# Substitutions in a minibinder against ribosomal protein uL23

The target is large ribosomal subunit protein uL23 from Pseudomonadota.

Target sequence: MNQERLYKVLVGPVISEKSTMLAEKHNQVSFVVAPTATKTEVKAAVELLFKVQVSAVQILNLKGKQKRFGRFMGKRNDVRKAIVTLPQGTEINFAQEVK

Starting binder: SRGLREGRRIMRAAIRRADRARTRLIAMLHLLAAMLRMLRRGVSPREVIEVFEEAAREHPRHRESLEHLARVLRKAEQ

Predicted structure:
Amino acid sequence: MNQERLYKVLVGPVISEKSTMLAEKHNQVSFVVAPTATKTEVKAAVELLFKVQVSAVQILNLKGKQKRFGRFMGKRNDVRKAIVTLPQGTEINFAQEVK
Amino acid sequence: SRGLREGRRIMRAAIRRADRARTRLIAMLHLLAAMLRMLRRGVSPREVIEVFEEAAREHPRHRESLEHLARVLRKAEQ
């Protein structure tokens, strides 16, 4: 089993004032994920990284905004996001086994 | 080395953000973001692991999270 793909699935967490509030109040964590990421891959990656049980995963494909300013026509890339719901009262515990 | 210097710079910022986080979950998100950023910046997996293990010794508040992320990356490299 090669778990390198799990790190390629998660591009990075979305950390903003809004997303922080969502995590604190609704136990939902947002990630930018690879264009090919599946719900199963995202669930596995998050459960491995946070050692928690994932309740739900929603995949969002956000279309990039098209803007025009003078001669520069810019279109932001589409973004694939995952909204991961954790059980209420989830605590992060990474205690190592002690020999 | 240049990778370790870049990694340490990214880690210092991440620790500041994690210290300000209201929950361990948010703190963990900042640390994870740092790991992924180091990898995108071309810091080798071995160097990233070293930075995280070093930070775990220096920052007892985040030791468990830092050691866990280093362990996960180490397993992925096998």

Nothing here is measured in a laboratory: the structures and the effect of every substitution are computed predictions.

1. The starting binder is the first reference for comparison, and it receives R22E and L32E. Its loop residue R22 forms a salt bridge with target E24, while L32, in helix 2, rests against target L49 and F50. Predicted affinity is far lower, and the reference stands. No reliable pose emerges. Plausibly, one glutamate repels E24 and the other brings charge to a nonpolar patch.

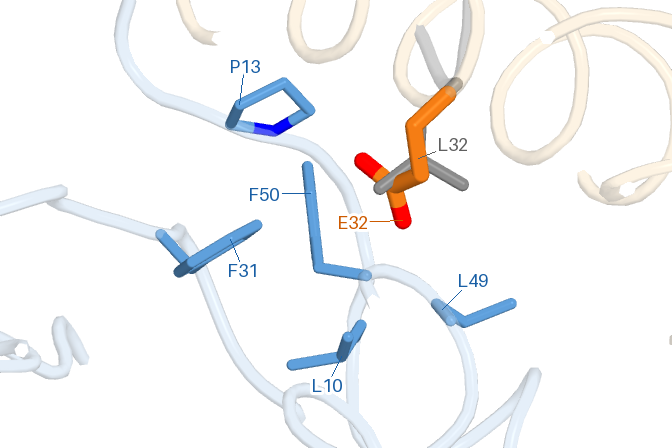
L32E near target L10, P13, F31, L49 and F50, with the old side chain in gray, the new one in orange and target residues in blue. Each close-up shows one of several predicted models, with close polar atoms joined by dashes; the discussion ignores those that don't recur across predictions.

2. E64L and L69W both alter helix 4, where E64 lies against target F94 and L69 only grazes target L49. The modelled interface improves, and this variant becomes the reference. Binder L64 meets target E97, while W69 covers target L49 and F50. The large indole probably buries nonpolar surface that leucine hardly reaches, although the contribution of each substitution is unresolved.

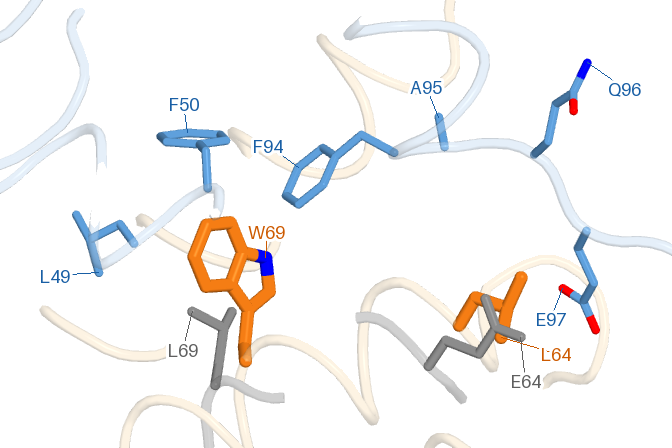
E64L and L69W among target L49, F50, F94 and E97.

3. R40F and H68F replace two hydrogen-bonding residues. R40, in helix 2, bonds to the backbone of target V11; H68, in helix 4, bonds to that of target L49 and touches F94. The pair is computed to be strongly unfavorable and is dropped. Binder F40 finds no lasting contact, while F68 lies among target L49, F50, K51 and F94. Phenylalanine side chains cannot supply either bond, and packing apparently fails to compensate.

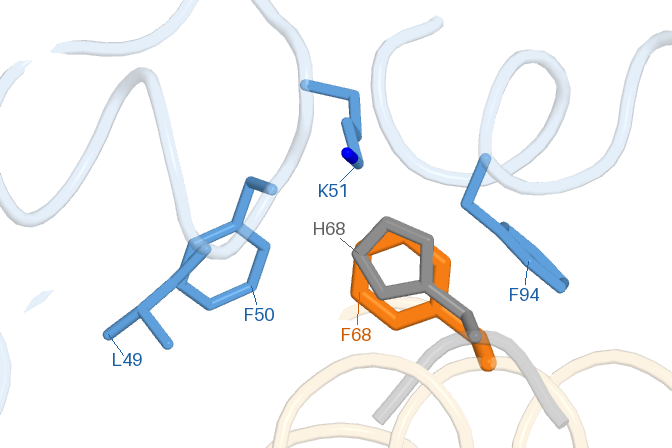
H68F beside target L49, F50, K51 and F94.

4. R24K and L29V are conservative substitutions in helix 2. Binder R24 touches target A95, and L29 sits among target P13, I15, V29 and F50. A large predicted loss follows, so neither is kept. Binder K24 makes a backbone hydrogen bond with target E91, and the new valine retains the leucine's partners except F50. Its shorter reach and poorer suitability for a helix may both matter.

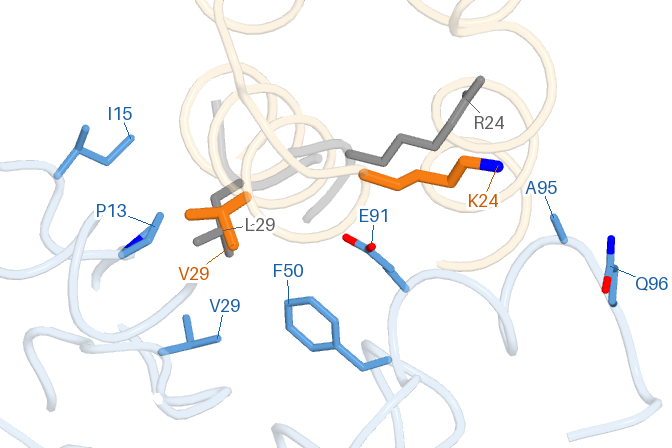
L29V and R24K with target P13, I15, V29, F50, E91 and A95.

5. R24F and L29Y put aromatic rings at the same sites, replacing the arginine beside target A95 and the leucine against target P13, I15, V29 and F50. The modelled interaction gets much weaker, leaving the reference in place. The binder cannot be positioned with confidence. Tyrosine may be too bulky for the leucine's niche, though R24F could share responsibility.

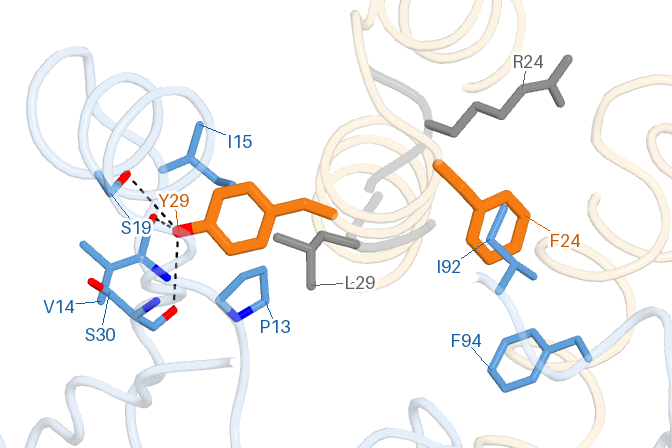
L29Y and R24F with target P13, V14, I15, I92 and F94.

6. D19N is combined with K75D. Binder D19, in helix 1, has no stable target contact, while K75, in helix 4, lies near the like charge of target K51. Predicted affinity is higher, and both substitutions enter the reference. Binder D75 forms a salt bridge with K51, L32 gains contact with target F31, and N19 remains unengaged. Turning repulsion into attraction is the likeliest explanation, although K75D is not tested alone.

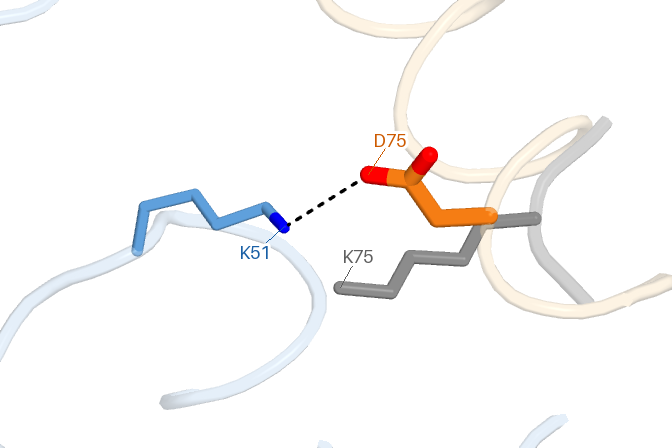
K75D beside target K51.

7. L29D and L36V shorten two leucines of helix 2. Binder L29 nestles among target P13, I15, V29 and F50, whereas L36 merely brushes target Y7 and the stretch from L10 to P13. The modelled interface deteriorates sharply, and the variant is set aside. There is no dependable pose to inspect, but stripping water from an aspartate in such a nonpolar site would probably be costly.

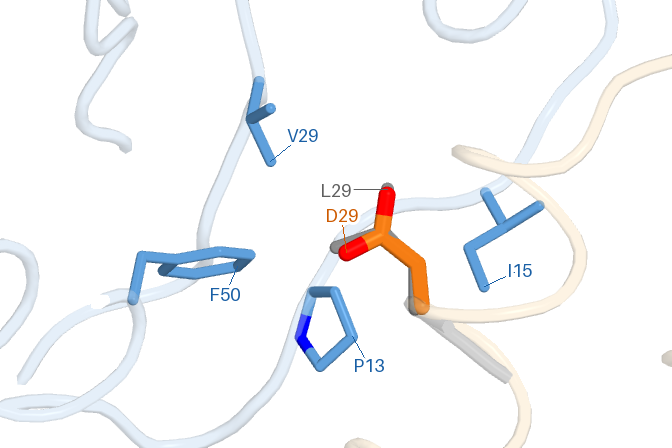
L29D, laid onto the earlier design's pose, with target P13, I15, V29 and F50.

8. L39I and L64I exchange two leucines for their isomer. L39, in helix 2, touches target Y7, and L64 now touches target A95. Predicted affinity is essentially unchanged, and the leucines stay. Binder I39 has no persistent partner, while I64 meets target E97 and V98. Either both sites tolerate the altered branching, or opposing effects cancel.

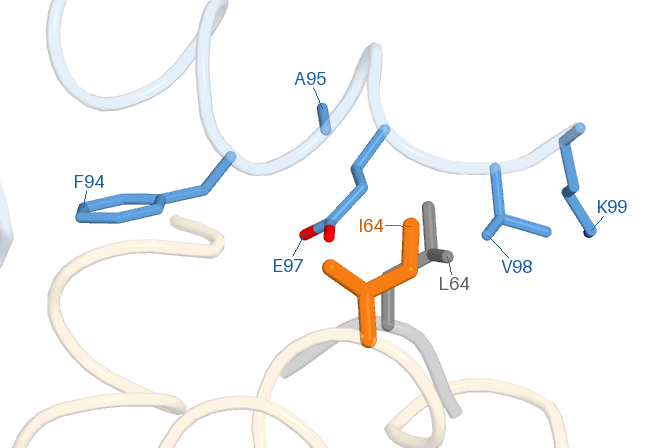
L64I near target F94, A95, E97 and V98.

9. H30F and D75S replace a helix 2 histidine resting on target I15 and the aspartate paired with target K51. The result is a predicted loss, and the reference holds. Binder F30 still touches I15 and M28 gains target F50, but S75 has no regular contact. Removal of the salt bridge is a reasonable explanation, consistent with variant 6, though a cost from the phenylalanine is also possible.

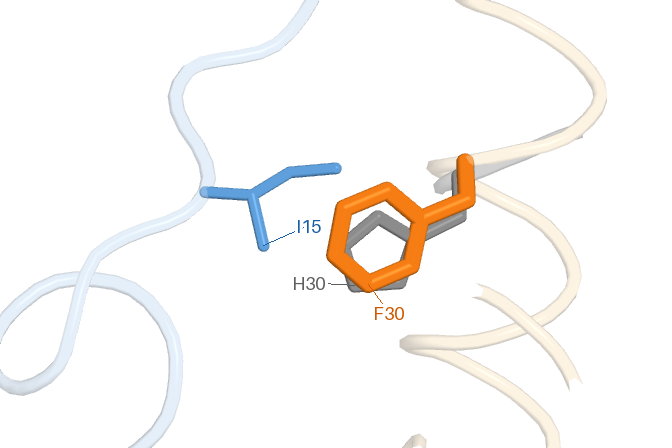
H30F beside target I15.

10. The variant carries R24A and L64F. In the reference, R24 lies against target E91 and makes a backbone hydrogen bond with it, while L64 contacts target A95. The modelled interaction is about as strong as before, and neither substitution is adopted. Binder A24 touches A95, F64 meets target F94 and E97, and several other contacts rearrange. Neither position appears to demand one particular side chain.

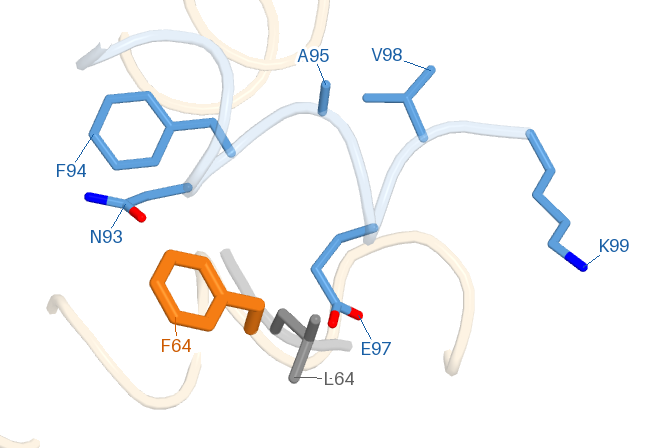
L64F among target F94, A95, E97 and V98.

11. H68M and L73E both fall in helix 4. Binder H68 bonds to the backbone of target L49 and contacts target F50, K51 and V98; L73 skims target Y7. Predicted affinity is much lower, and the pair is discarded. Binder E73 gains a hydrogen bond to Y7, but M68 scarcely reaches target F94, and binder L32 and V72 lose target F50 and L49, respectively. As in variant 3, the histidine may help seat the helix in this pose.

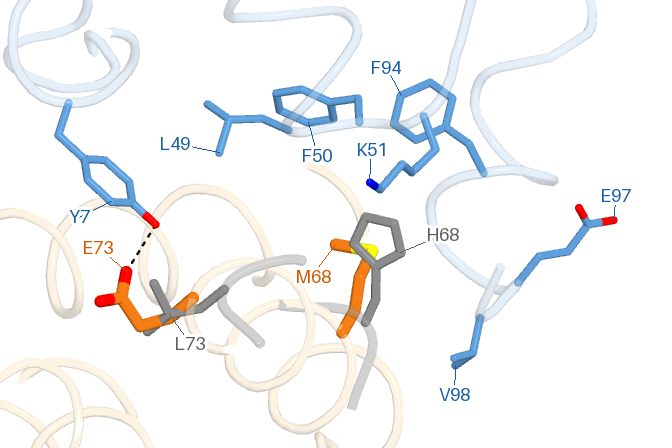
H68M and L73E with target Y7, L49, F50, K51 and F94.

12. L25Y and I26M change neighbors early in helix 2. Binder L25 touches target E91, with a backbone hydrogen bond, and I26 touches target T20. The combination is computed to be favorable and becomes the reference. The pose shifts: Y25 lies against target T20, A23 and A95, and M26 against target I15 and S16. Binder R22 switches its salt bridge from target E24 to E17, while L32 gains target P13 and L36 gains target V11. The benefit may come from reseating the whole helix as much as from either side chain.

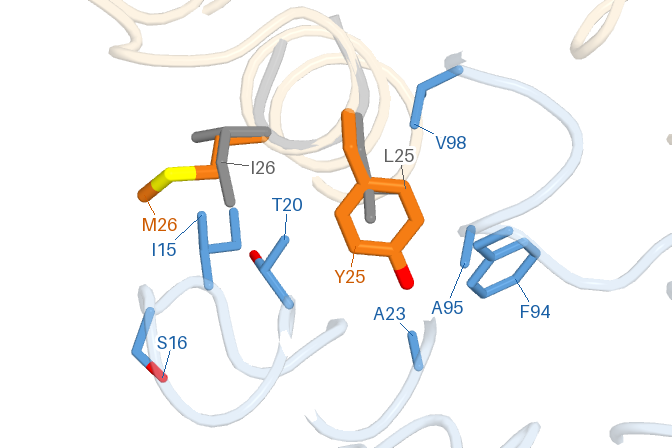
L25Y and I26M, with the old binder laid onto the new pose, near target I15, S16, T20, A23 and A95.

13. L32A is paired with P45M. Binder L32 now contacts target P13, F50 and F94, and P45, in helix 3, rests on target Y7. The modelled interaction gets far weaker, so both original residues remain. Binder M45 preserves the Y7 contact, but A32 has no steady partner, and helix 4 loses several contacts. Alanine probably leaves a gap where leucine joins separate nonpolar parts of the target.

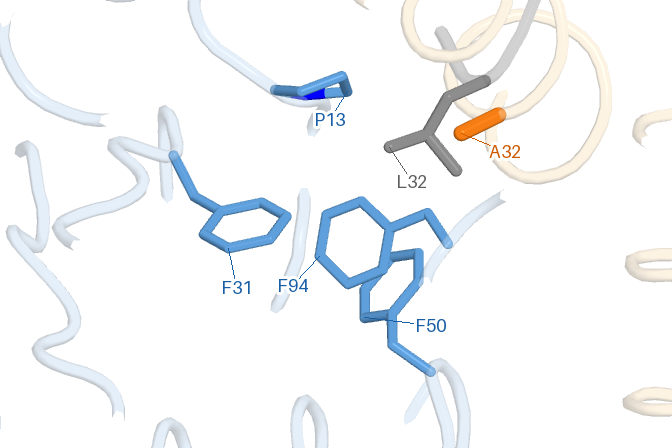
L32A with target P13, F31, F50 and F94.

14. A33R enlarges a helix 2 alanine that touches target P13, and E77Q neutralizes a helix 4 glutamate hydrogen-bonded to target Y7. The computed effect is roughly neutral, and the reference is retained. Binder R33 reaches both P13 and target I15, while Q77 keeps the hydrogen bond. Position 33 seems to have spare room, and the bond to Y7 appears not to require a charge.

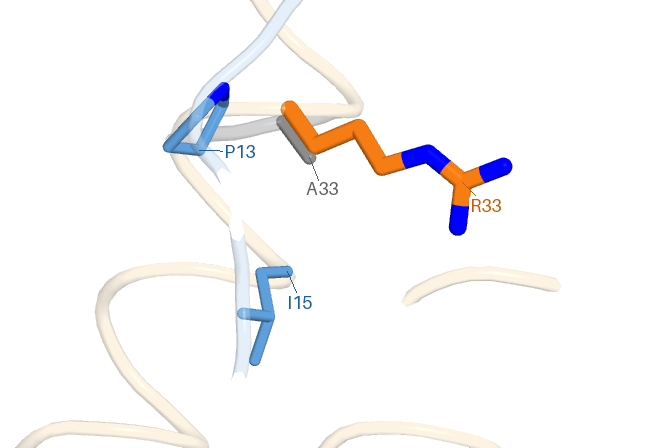
A33R beside target P13 and I15.

15. M26I restores an earlier residue and is accompanied by R40S. Binder M26 contacts target I15 and S16; R40 leans on target V11 and bonds to its backbone. The predicted loss is large, and the variant goes no further. Binder I26 only grazes target I15, E17 and T20, and S40 hardly reaches target Y7, K8 and L10. Both replacements seem too short to maintain the former contacts, and either could account for the loss.

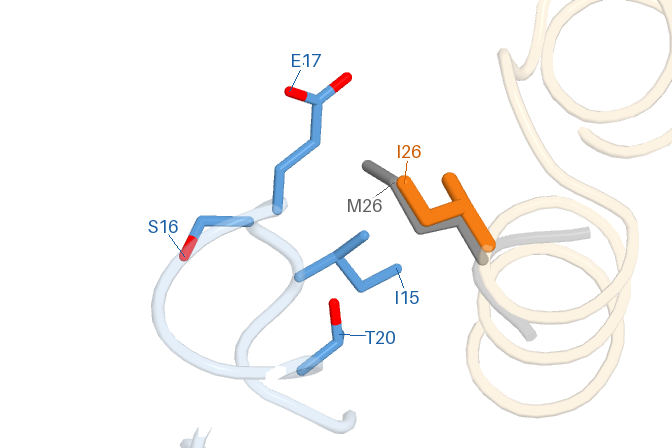
M26I near target I15, S16, E17 and T20.

16. L32R and V72A alter two residues that share target F50. Binder L32 also touches target P13 and F94, and V72, in helix 4, also touches target L49. The substitutions are computed to be highly unfavorable and are not kept. The pose is too uncertain to assign contacts. Arginine probably suits this nonpolar site as poorly as glutamate appears to in variant 1, and alanine would offer less surface than valine.

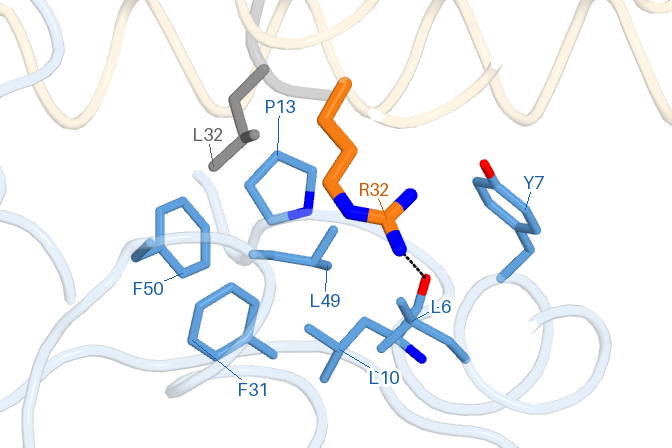
L32R with target L10, P13, F31, L49 and F50.

17. M26Q and L32F replace the methionine on target I15 and S16 and the leucine on target P13, F50 and F94. Predicted affinity is lower, and the reference stays. Binder Q26 keeps I15 and hydrogen-bonds to target E17 and T20, while F32 contacts target P13, F31, L49 and F50. However, binder R40 loses its bond to the backbone of target V11. The larger ring may nudge the helix out of position, and the new polar bonds may not repay the loss of bound water.

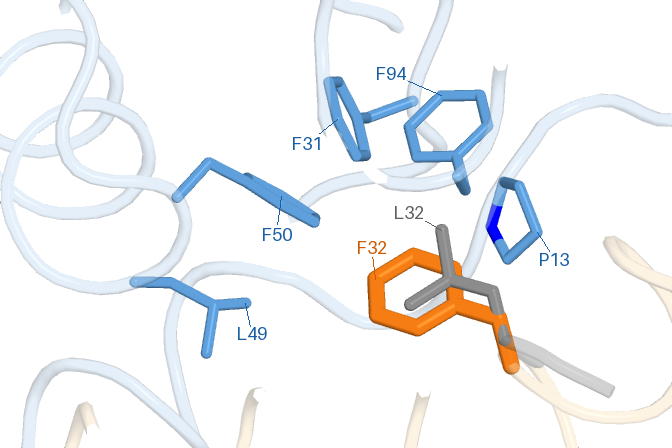
L32F among target P13, F31, L49, F50 and F94.

18. L29I and H30P are adjacent in helix 2, where L29 touches target P13 and I15, and H30 also touches I15. The modelled interface deteriorates severely, and both substitutions are dropped. No trustworthy pose is found. Proline lacks the backbone hydrogen that a helix uses for bonding and probably distorts this one, while the branched isoleucine may add a poor fit.

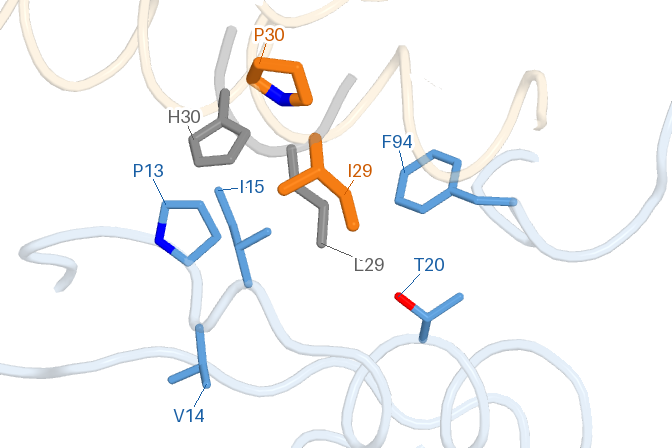
L29I and H30P with target P13, V14, I15, T20 and F94.

19. L39F and E77A change two partners of target Y7: binder L39 lies against it, and E77 hydrogen-bonds to it. Predicted affinity is far lower, and the reference is unchanged. Binder F39 still contacts Y7, but A77 only brushes target Q3, and binder V72 and A76 lose target F50 and L49, respectively. Since glutamine keeps the bond and is tolerated in variant 14, this bond may steady helix 4, although the bulkier F39 could also contribute.

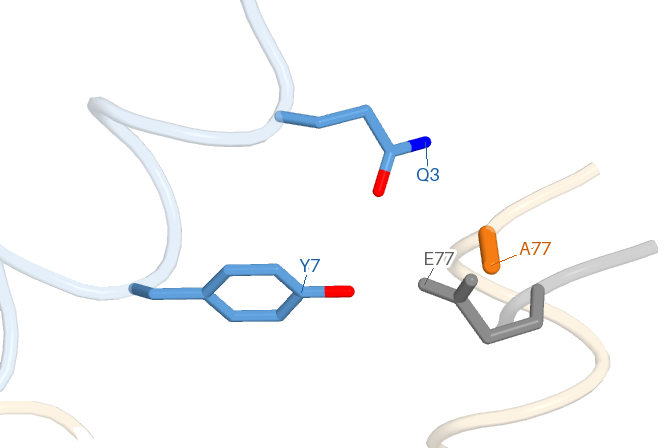
E77A near target Q3 and Y7.

The best design overall is variant 12, which carries D19N, L25Y, I26M, E64L, L69W and K75D. Its predicted affinity is far higher than that of the starting binder, and its interface is modelled with confidence.

Final binder: SRGLREGRRIMRAAIRRANRARTRYMAMLHLLAAMLRMLRRGVSPREVIEVFEEAAREHPRHRLSLEHWARVLRDAEQ

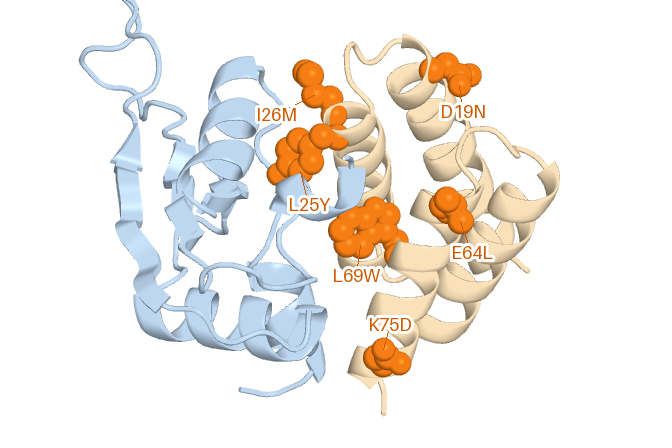
The whole final complex, with the target in pale blue, the binder in pale orange and side chains that differ from the start as orange spheres.

Against uL23, the predictions favor a nonpolar center supplied by binder helices 2 and 4, though paired substitutions make each positional preference an inference. Leucine suits position 29, against target P13 and I15, and position 32, against target P13, F50 and F94. A large aromatic residue at 69, beside V72, extends the cover of target F50 and its neighbors. Tyrosine at 25 and methionine at 26 together suit the surface around target I15, T20 and A23.

Around this center, the predictions favor well-matched polar groups: arginine at 40 to reach the backbone of target V11, and glutamate or glutamine at 77 for target Y7. Binder R22 finds an acidic partner in either pose. Histidine at 68 and aspartate at 75 are also favored, although their bonds to target L49 and K51 are seen only before the pose shifts. Positions 24, 33 and 64 appear more permissive. The changes to avoid are charge or altered size and branching at 29 and 32, proline within helix 2, a positive charge facing target K51, and side chains at 40 or 77 that cannot maintain their hydrogen bonds.